Engineer: The target is 3-hydroxyacyl-ACP dehydratase from Actinomycetes, possibly a single domain of it, and the design is a 75-residue minibinder.

Target sequence: MTAATRARVSPVAAEVRVEARTEDGLTAVARAEIRENEPVFAGHYPDFPIFPGVCVLECVQRAATDGEAAPAPSDLAAVESARFAGAVYPGDTLHLTLTWRPTEGGLRCDAVALTQRGRAATVRLRYTTAGGER

Starting binder: MKYEYESPYGSVIIRSLDGELGLFAPYEIKAEAPNYFALILAVLKAMREAGIPFLSEKAFEKFYEAALKELKKLR

In silico complex, binder last:
Amino acid sequence: MTAATRARVSPVAAEVRVEARTEDGLTAVARAEIRENEPVFAGHYPDFPIFPGVCVLECVQRAATDGEAAPAPSDLAAVESARFAGAVYPGDTLHLTLTWRPTEGGLRCDAVALTQRGRAATVRLRYTTAGGER
Amino acid sequence: MKYEYESPYGSVIIRSLDGELGLFAPYEIKAEAPNYFALILAVLKAMREAGIPFLSEKAFEKFYEAALKELKKLR
């Protein structure tokens, strides 16, 4: 067990690391290693273990909300689009590219998730500016 | 093919990108919810009801119950 004790309930055990960010802070790359011991692989799915799309979404959410200037996780208001075109398997590295853009009431994050087999997902998240609603 | 799901947790639209829904078929999700945990609950239920097979029933239950527990802490 890691010593990380953040109060985050999540089925995703992988650490999502933001590895680089542009100077303006509006683009970043992140990485997550999807290991065989992920909780979602336990149980009755031994023949075709697939990392669920909702878990890929969690990885994106973690990357999109990482850092002081990032939106808070609780500000997520919508998945404007999440397209899942490729399966993610145990042992895959998930490479994320994220772009943030201001919107009228908050922030939008666009992300692309890649594995060694190509594009696994594209995701667009909308966050609101909770306390400062106008 | 399109599936629409409404629940107290949120609303979800699932759309086939190649005309079929299934384990390996590409699809799109659109969802709206008050927070991340509600979104997870709504998406999980929508996927199951739409017949998109994914992990075992045990894994589904663990994921669903964990998200529900966190949502109850919020409201």
């Amino acid at each position: 067990m890691t010593a990380a004790t953040r109060a985050r309930v999540s089925p995703v055990a992988a650490e999502v690391r933001v590895e680089a960010r542009t100077e303006d802070g509006l683009t970043a790359v992140a990485r997550a290693e999807i290991r065989e011991n992920e909780p979602v692989f336990a149980g009755h799915y031994p023949d075709f273990p697939i990392f669920p799309g909702v878990c890929v979404l969690e990885c994106v959410q973690r990357a999109a909300t990482d850092g002081e200037a990032a939106p808070a996780p609780s500000d997520l208001a919508a998945v404007e689009s999440a397209r899942f075109a490729g399966a993610v398997y145990p042992g895959d590295t998930l490479h994320l590219t994220l772009t943030w853009r201001p919107t009228e009431g908050g922030l939008r994050c666009d992300a692309v998730a890649l594995t060694q087999r190509g594009r696994a997902a594209t995701v667009r998240l909308r966050y609101t500016t909770a306390g400062g609603e106008r | 093919m399109k599936y629409e799901y409404e629940s107290p947790y949120g609303s979800v639209i699932i759309r086939s990108l190649d005309g079929e829904l299934g384990l390996f078929a590409p699809y799109e999700i659109k969802a709206e919810a008050p927070n991340y945990f509600a979104l997870i609950l709504a998406v999980l239920k929508a996927m199951r009801e739409a017949g998109i097979p994914f992990l075992s029933e045990k894994a589904f239950e663990k994921f669903y119950e964990a998200a529900l527990k966190e949502l109850k802490k919020l409201r």

Where does the binder sit?

Analyst: All structures and outcomes here are computed predictions, and real binding may differ. The binder's third strand pairs with the target strand running from A77 to F84. Its two helices cover a neighbouring surface that includes target V9, P11, V54 and E58, while its loops reach target F48, I50 and P52.

Engineer: What does Y36E do in the binder's first helix?

Analyst: It comes out level with the starting design in the prediction. Y36 hydrogen-bonds to target E58 and rests against target Q61 and L76. Glutamate instead forms a salt bridge with target R6 and a hydrogen bond to Q61, but puts negative charge near E58. The gains and costs may cancel. The start remains the incumbent, the best design so far, on which each mutant is built.

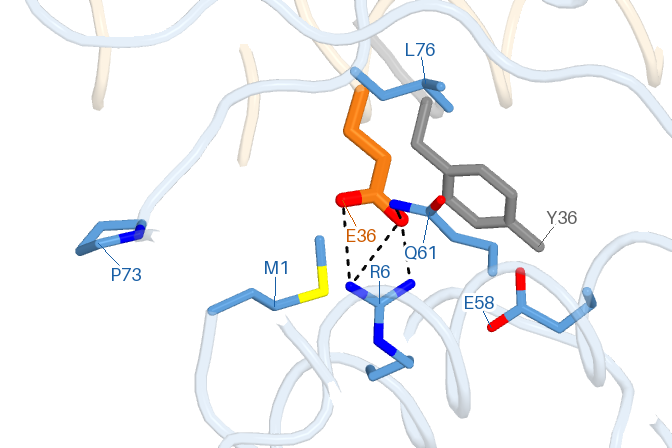
Y36E, with the old side chain gray, the new one orange, and target residues including R6, E58, Q61 and L76 blue. These views use one predicted model apiece and draw its polar contacts as dashes; a bond that most other predictions lack is treated as absent in the text.

Engineer: And P34T, in the loop before that helix?

Analyst: No real change is expected. Proline and threonine both only graze target S74 and L76, so the proline ring seems dispensable. The incumbent stays.

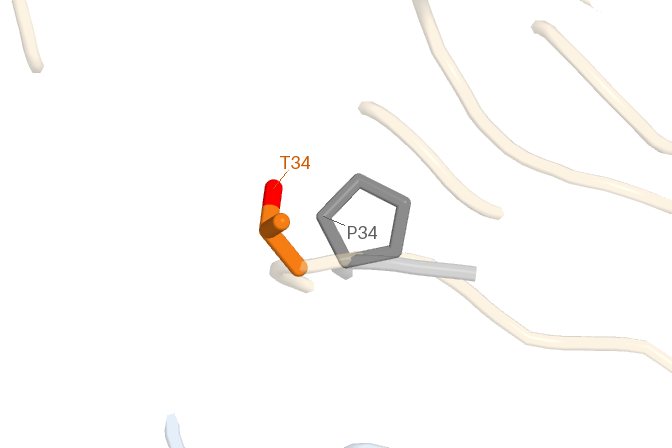
P34T, with no target residue near enough to draw.

Engineer: Does reversing a charge with K58E matter?

Analyst: The prediction is a tie, and K58 is retained. Neither side chain makes a lasting target contact from this spot in the second helix, which probably explains the indifference.

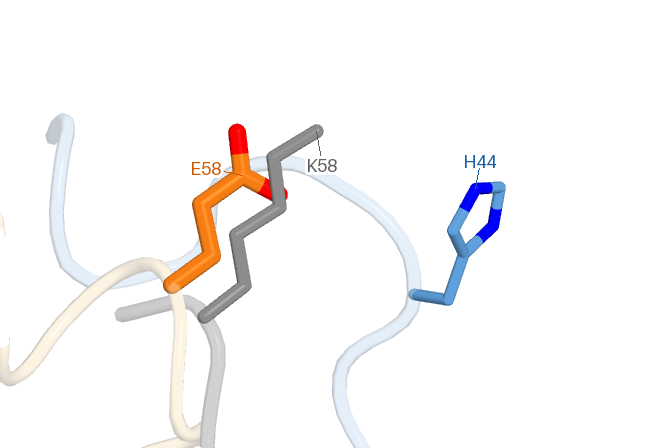
K58E, shown with target H44.

Engineer: How about A33L, just after the third strand?

Analyst: That substitution is expected to hurt. The backbone hydrogen bond with target A77 survives, but leucine adds no contact of its own. Some contacts appear elsewhere, while binder L44 and L55 lose touch with target V54 and P52, respectively. The extra bulk may shift how the binder sits, and alanine stays.

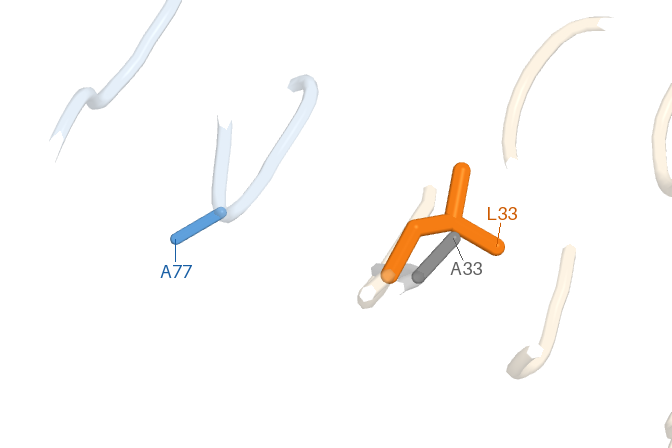
A33L beside target A77.

Engineer: What happens with L44I in the first helix?

Analyst: It finishes about even in the prediction and is not kept. Leucine leans against target V54, whereas isoleucine hardly reaches it, suggesting that this particular contact contributes little.

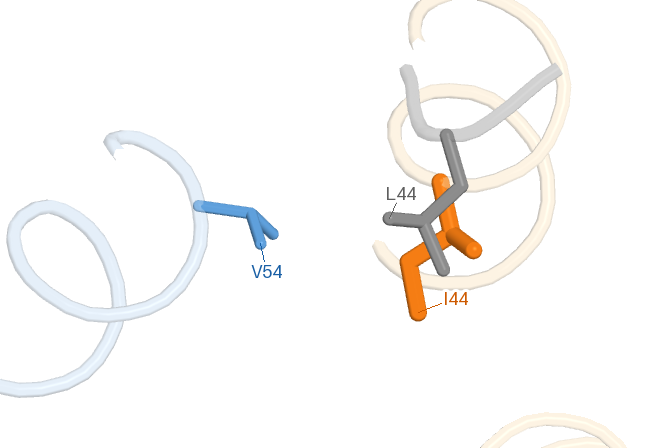
L44I, shown with target V54.

Engineer: What about I29Y in the pairing strand?

Analyst: This mutant comes out behind in the prediction and is dropped. Isoleucine touches target F84 and makes a backbone hydrogen bond with target A82. Tyrosine keeps both and also presses against target L57, V79 and A82. More contact need not mean a better fit: a large ring with a polar hydroxyl may be awkward in this hydrophobic space.

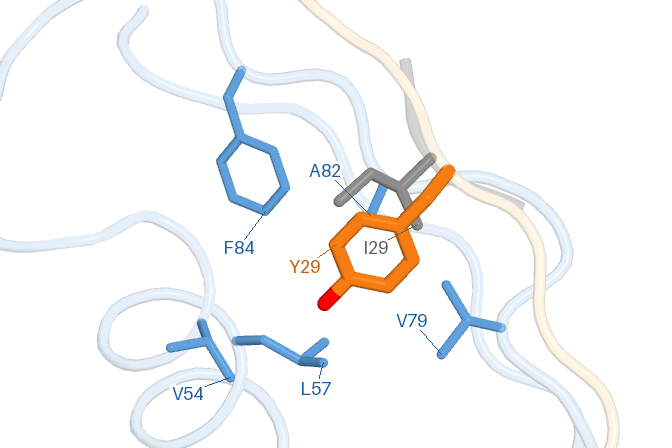
I29Y among target V54, L57, V79, A82 and F84.

Engineer: And I29V at the same position?

Analyst: It is predicted to make little difference. Valine preserves the backbone bond with target A82 and the contact with target F84. Like isoleucine, it is hydrophobic and beta-branched, which suits a strand. I29 stays.

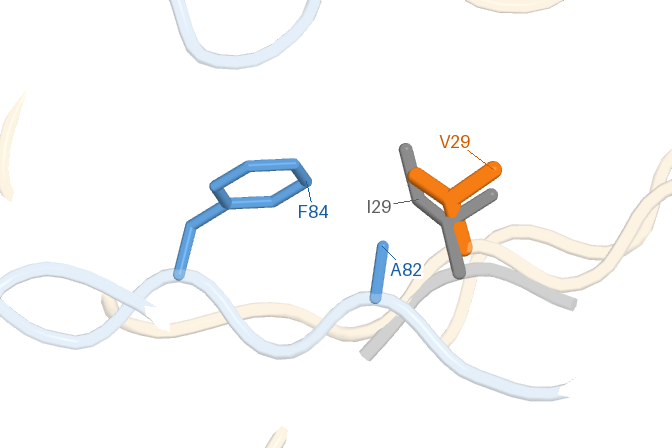
I29V beside target A82 and F84.

Engineer: What does F54E do in the loop between the helices?

Analyst: It comes out ahead in the prediction and becomes the incumbent. Phenylalanine lies against target P52, and glutamate keeps that contact while adding a hydrogen bond to the backbone of target G53. A carboxylate can accept a bond from a backbone amide, which plausibly explains the gain. Binder F24 also picks up target Y89, and binder L39 reaches target A78.

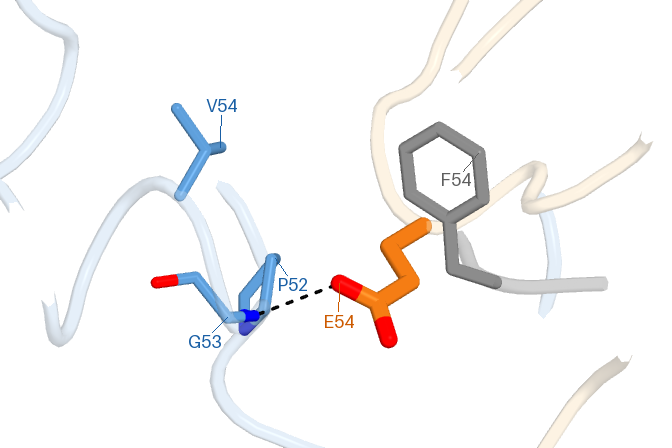
F54E with target P52, G53 and V54.

Engineer: From there, how does E54M fare?

Analyst: It is expected to hurt, so glutamate is carried forward. Methionine still touches target P52, and its backbone bonds to target H44, but the bond to target G53 disappears. Binder F24 and M47 also lose target Y89 and V54, respectively. With phenylalanine and methionine both trailing glutamate, the polar interaction looks like the useful feature.

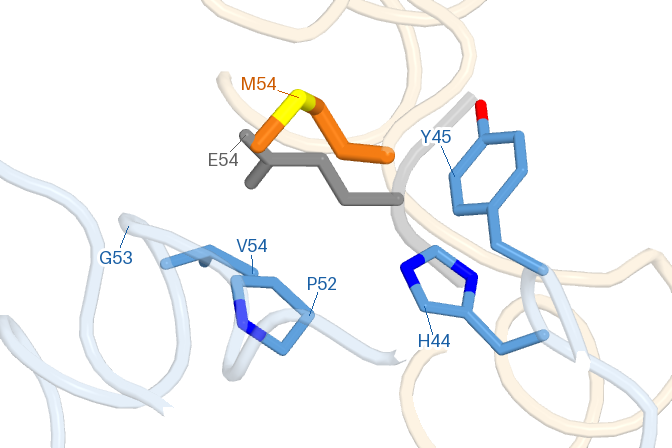
E54M with target H44, Y45, P52, G53 and V54.

Engineer: Back on the third strand, what about Y27T?

Analyst: The prediction puts it behind the incumbent. Threonine retains the backbone bond with target F84 but loses tyrosine's side-chain contact with it, and neighbouring binder P26 slips off target A85. A new bond from binder E54 to the backbone of target V54 apparently cannot compensate. The aromatic ring probably matters, and Y27 stays.

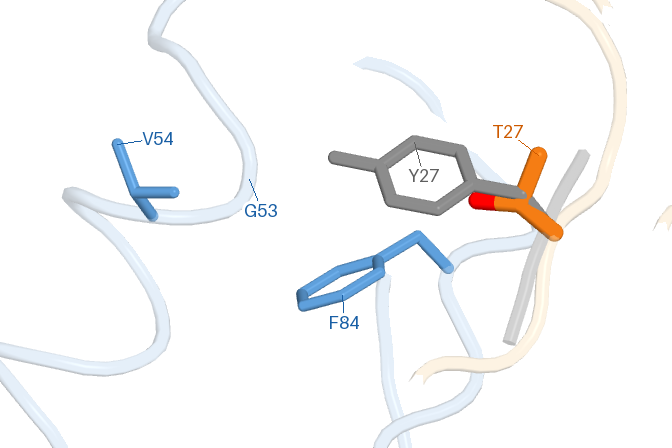
Y27T with target G53, V54 and F84.

Engineer: And K30G, further along that strand?

Analyst: This substitution is expected to hurt and is set aside. Lysine only skims target V79, E80 and S81, and glycine skims V79 and E80, so direct contacts explain little. Glycine's flexibility may loosen the strand, and binder L17 does lose its contact with target R83.

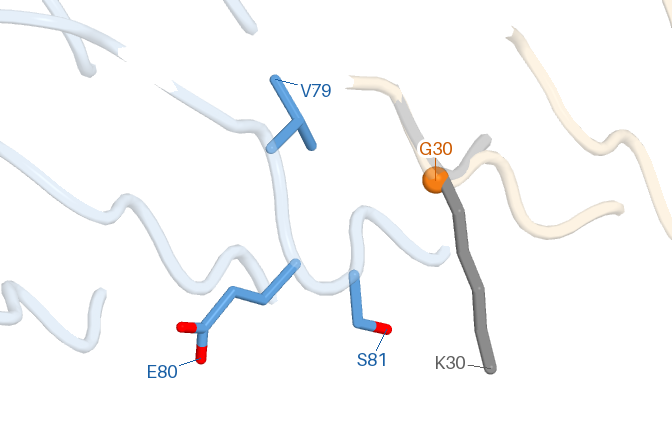
K30G alongside target V79, E80 and S81.

Engineer: What comes of F63W in the second helix?

Analyst: It is expected to help, and it joins E54 in the new incumbent. Phenylalanine sits against target V9, S10, P11 and V54. Tryptophan holds all of these and extends to target C55 and E58, so its larger ring system seems to fill the space more completely. The backbone of binder P53 also gains a hydrogen bond to target H44.

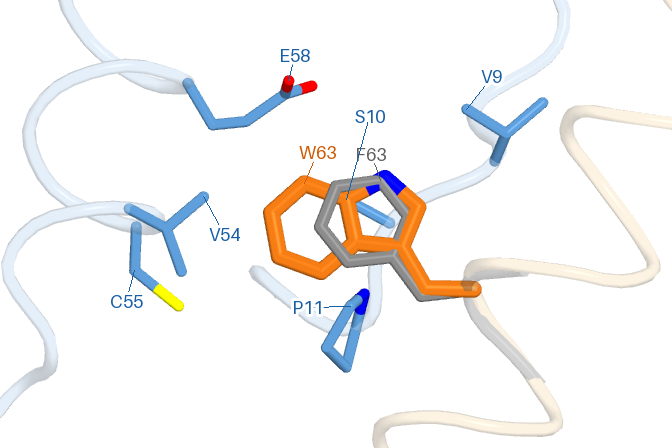
F63W among target V9, S10, P11, V54, C55 and E58.

Engineer: Does I52L change anything?

Analyst: The predicted result is much the same, and I52 remains. Neither isomer engages the target steadily from this loop position.

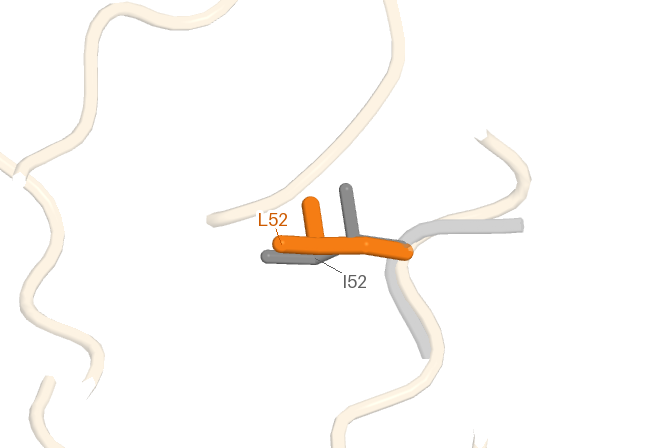
I52L, with no target residue within drawing range.

Engineer: How about A25D, in the loop before the third strand?

Analyst: It draws level in the prediction and is not adopted. Alanine only brushes target F84, and aspartate finds no stable partner, so little seems to be lost or gained.

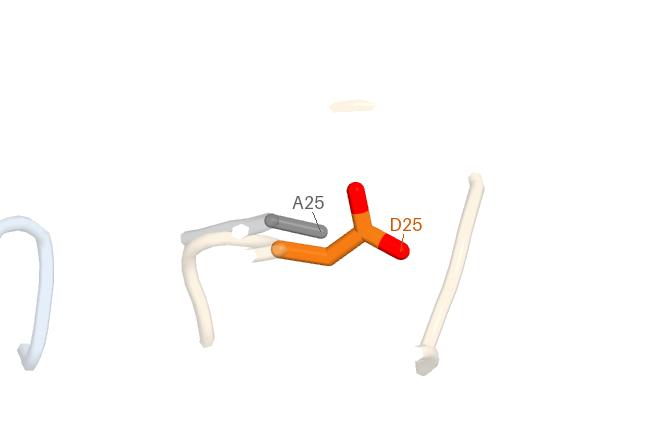
A25D, with no target residue close enough to show.

Engineer: What does P34W do?

Analyst: It comes out behind in the prediction, leaving proline in place. Tryptophan makes only the same glancing approach to target S74 and L76. Meanwhile binder Y36 loses target V9, binder L39 loses target A78, and binder P53 loses its bond to target H44. Threonine is tolerated here in the starting design, so bulk is a likelier cause than the removal of proline.

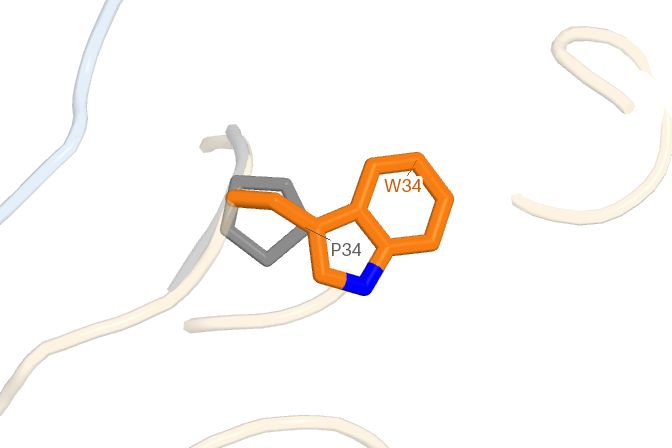
P34W, with no target residue near enough to appear.

Engineer: And the loop substitution L23P?

Analyst: It is expected to be neutral, so L23 is kept. In the incumbent, leucine only lightly meets target F48 and I50. Proline settles against target Y45 instead, while binder F24 loses target A87, possibly an even trade.

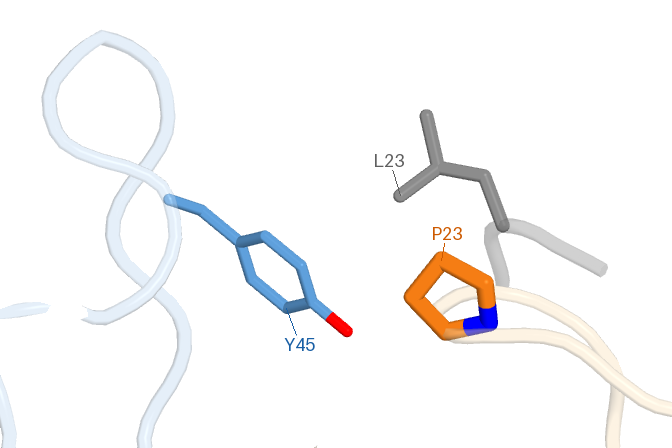
L23P near target Y45, with the old binder laid onto the new pose.

Engineer: How does I29V fare with E54 and W63 present?

Analyst: It again ties in the prediction and is not carried forward. Valine keeps the backbone bond with target A82 but now loses contact with target F84, while binder Y36 gains a backbone bond with target S74. The smaller side chain appears tolerable in both backgrounds.

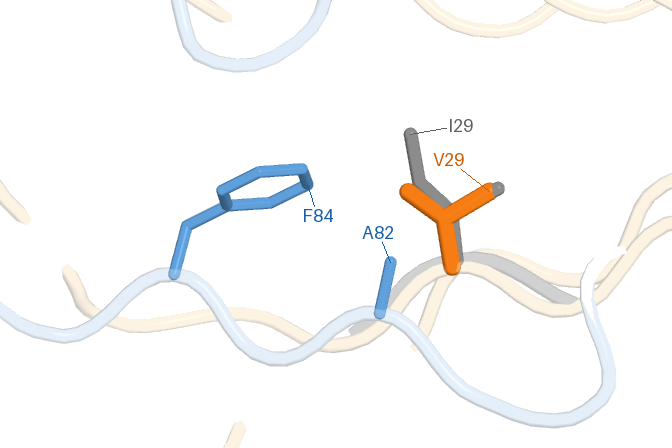
I29V shown with target A82 and F84.

Engineer: Which design is best overall?

Analyst: The F54E/F63W mutant, which comes out far ahead of the start in the prediction and has a confidently modelled interface.

Final binder: MKYEYESPYGSVIIRSLDGELGLFAPYEIKAEAPNYFALILAVLKAMREAGIPELSEKAFEKWYEAALKELKKLR

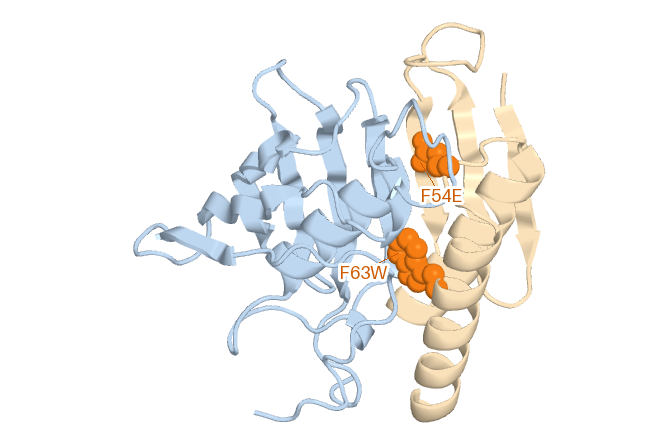
The final complex, with the target pale blue, the binder pale orange and the F54E/F63W side chains as orange spheres.

Engineer: So what does this target want from a binder?

Analyst: The predictions favor a strand paired with the target's through the backbones of binder Y27, I29, A31 and A33. Along it, they prefer an aromatic at 27, a compact branched hydrophobe at 29, lysine over glycine at 30 and a small residue at 33. Binder E28 forms a salt bridge with target R83, and binder F24 and L39 cover hydrophobic patches, though no mutant tests those positions.

Beyond the strand, they favor glutamate at binder 54, bonding to the backbone of target G53, and tryptophan at binder 63, spanning the surface from target V9 to E58. They argue against hydrophobic replacements at binder 54, threonine at 27, glycine at 30, and added bulk at 29, 33 or 34.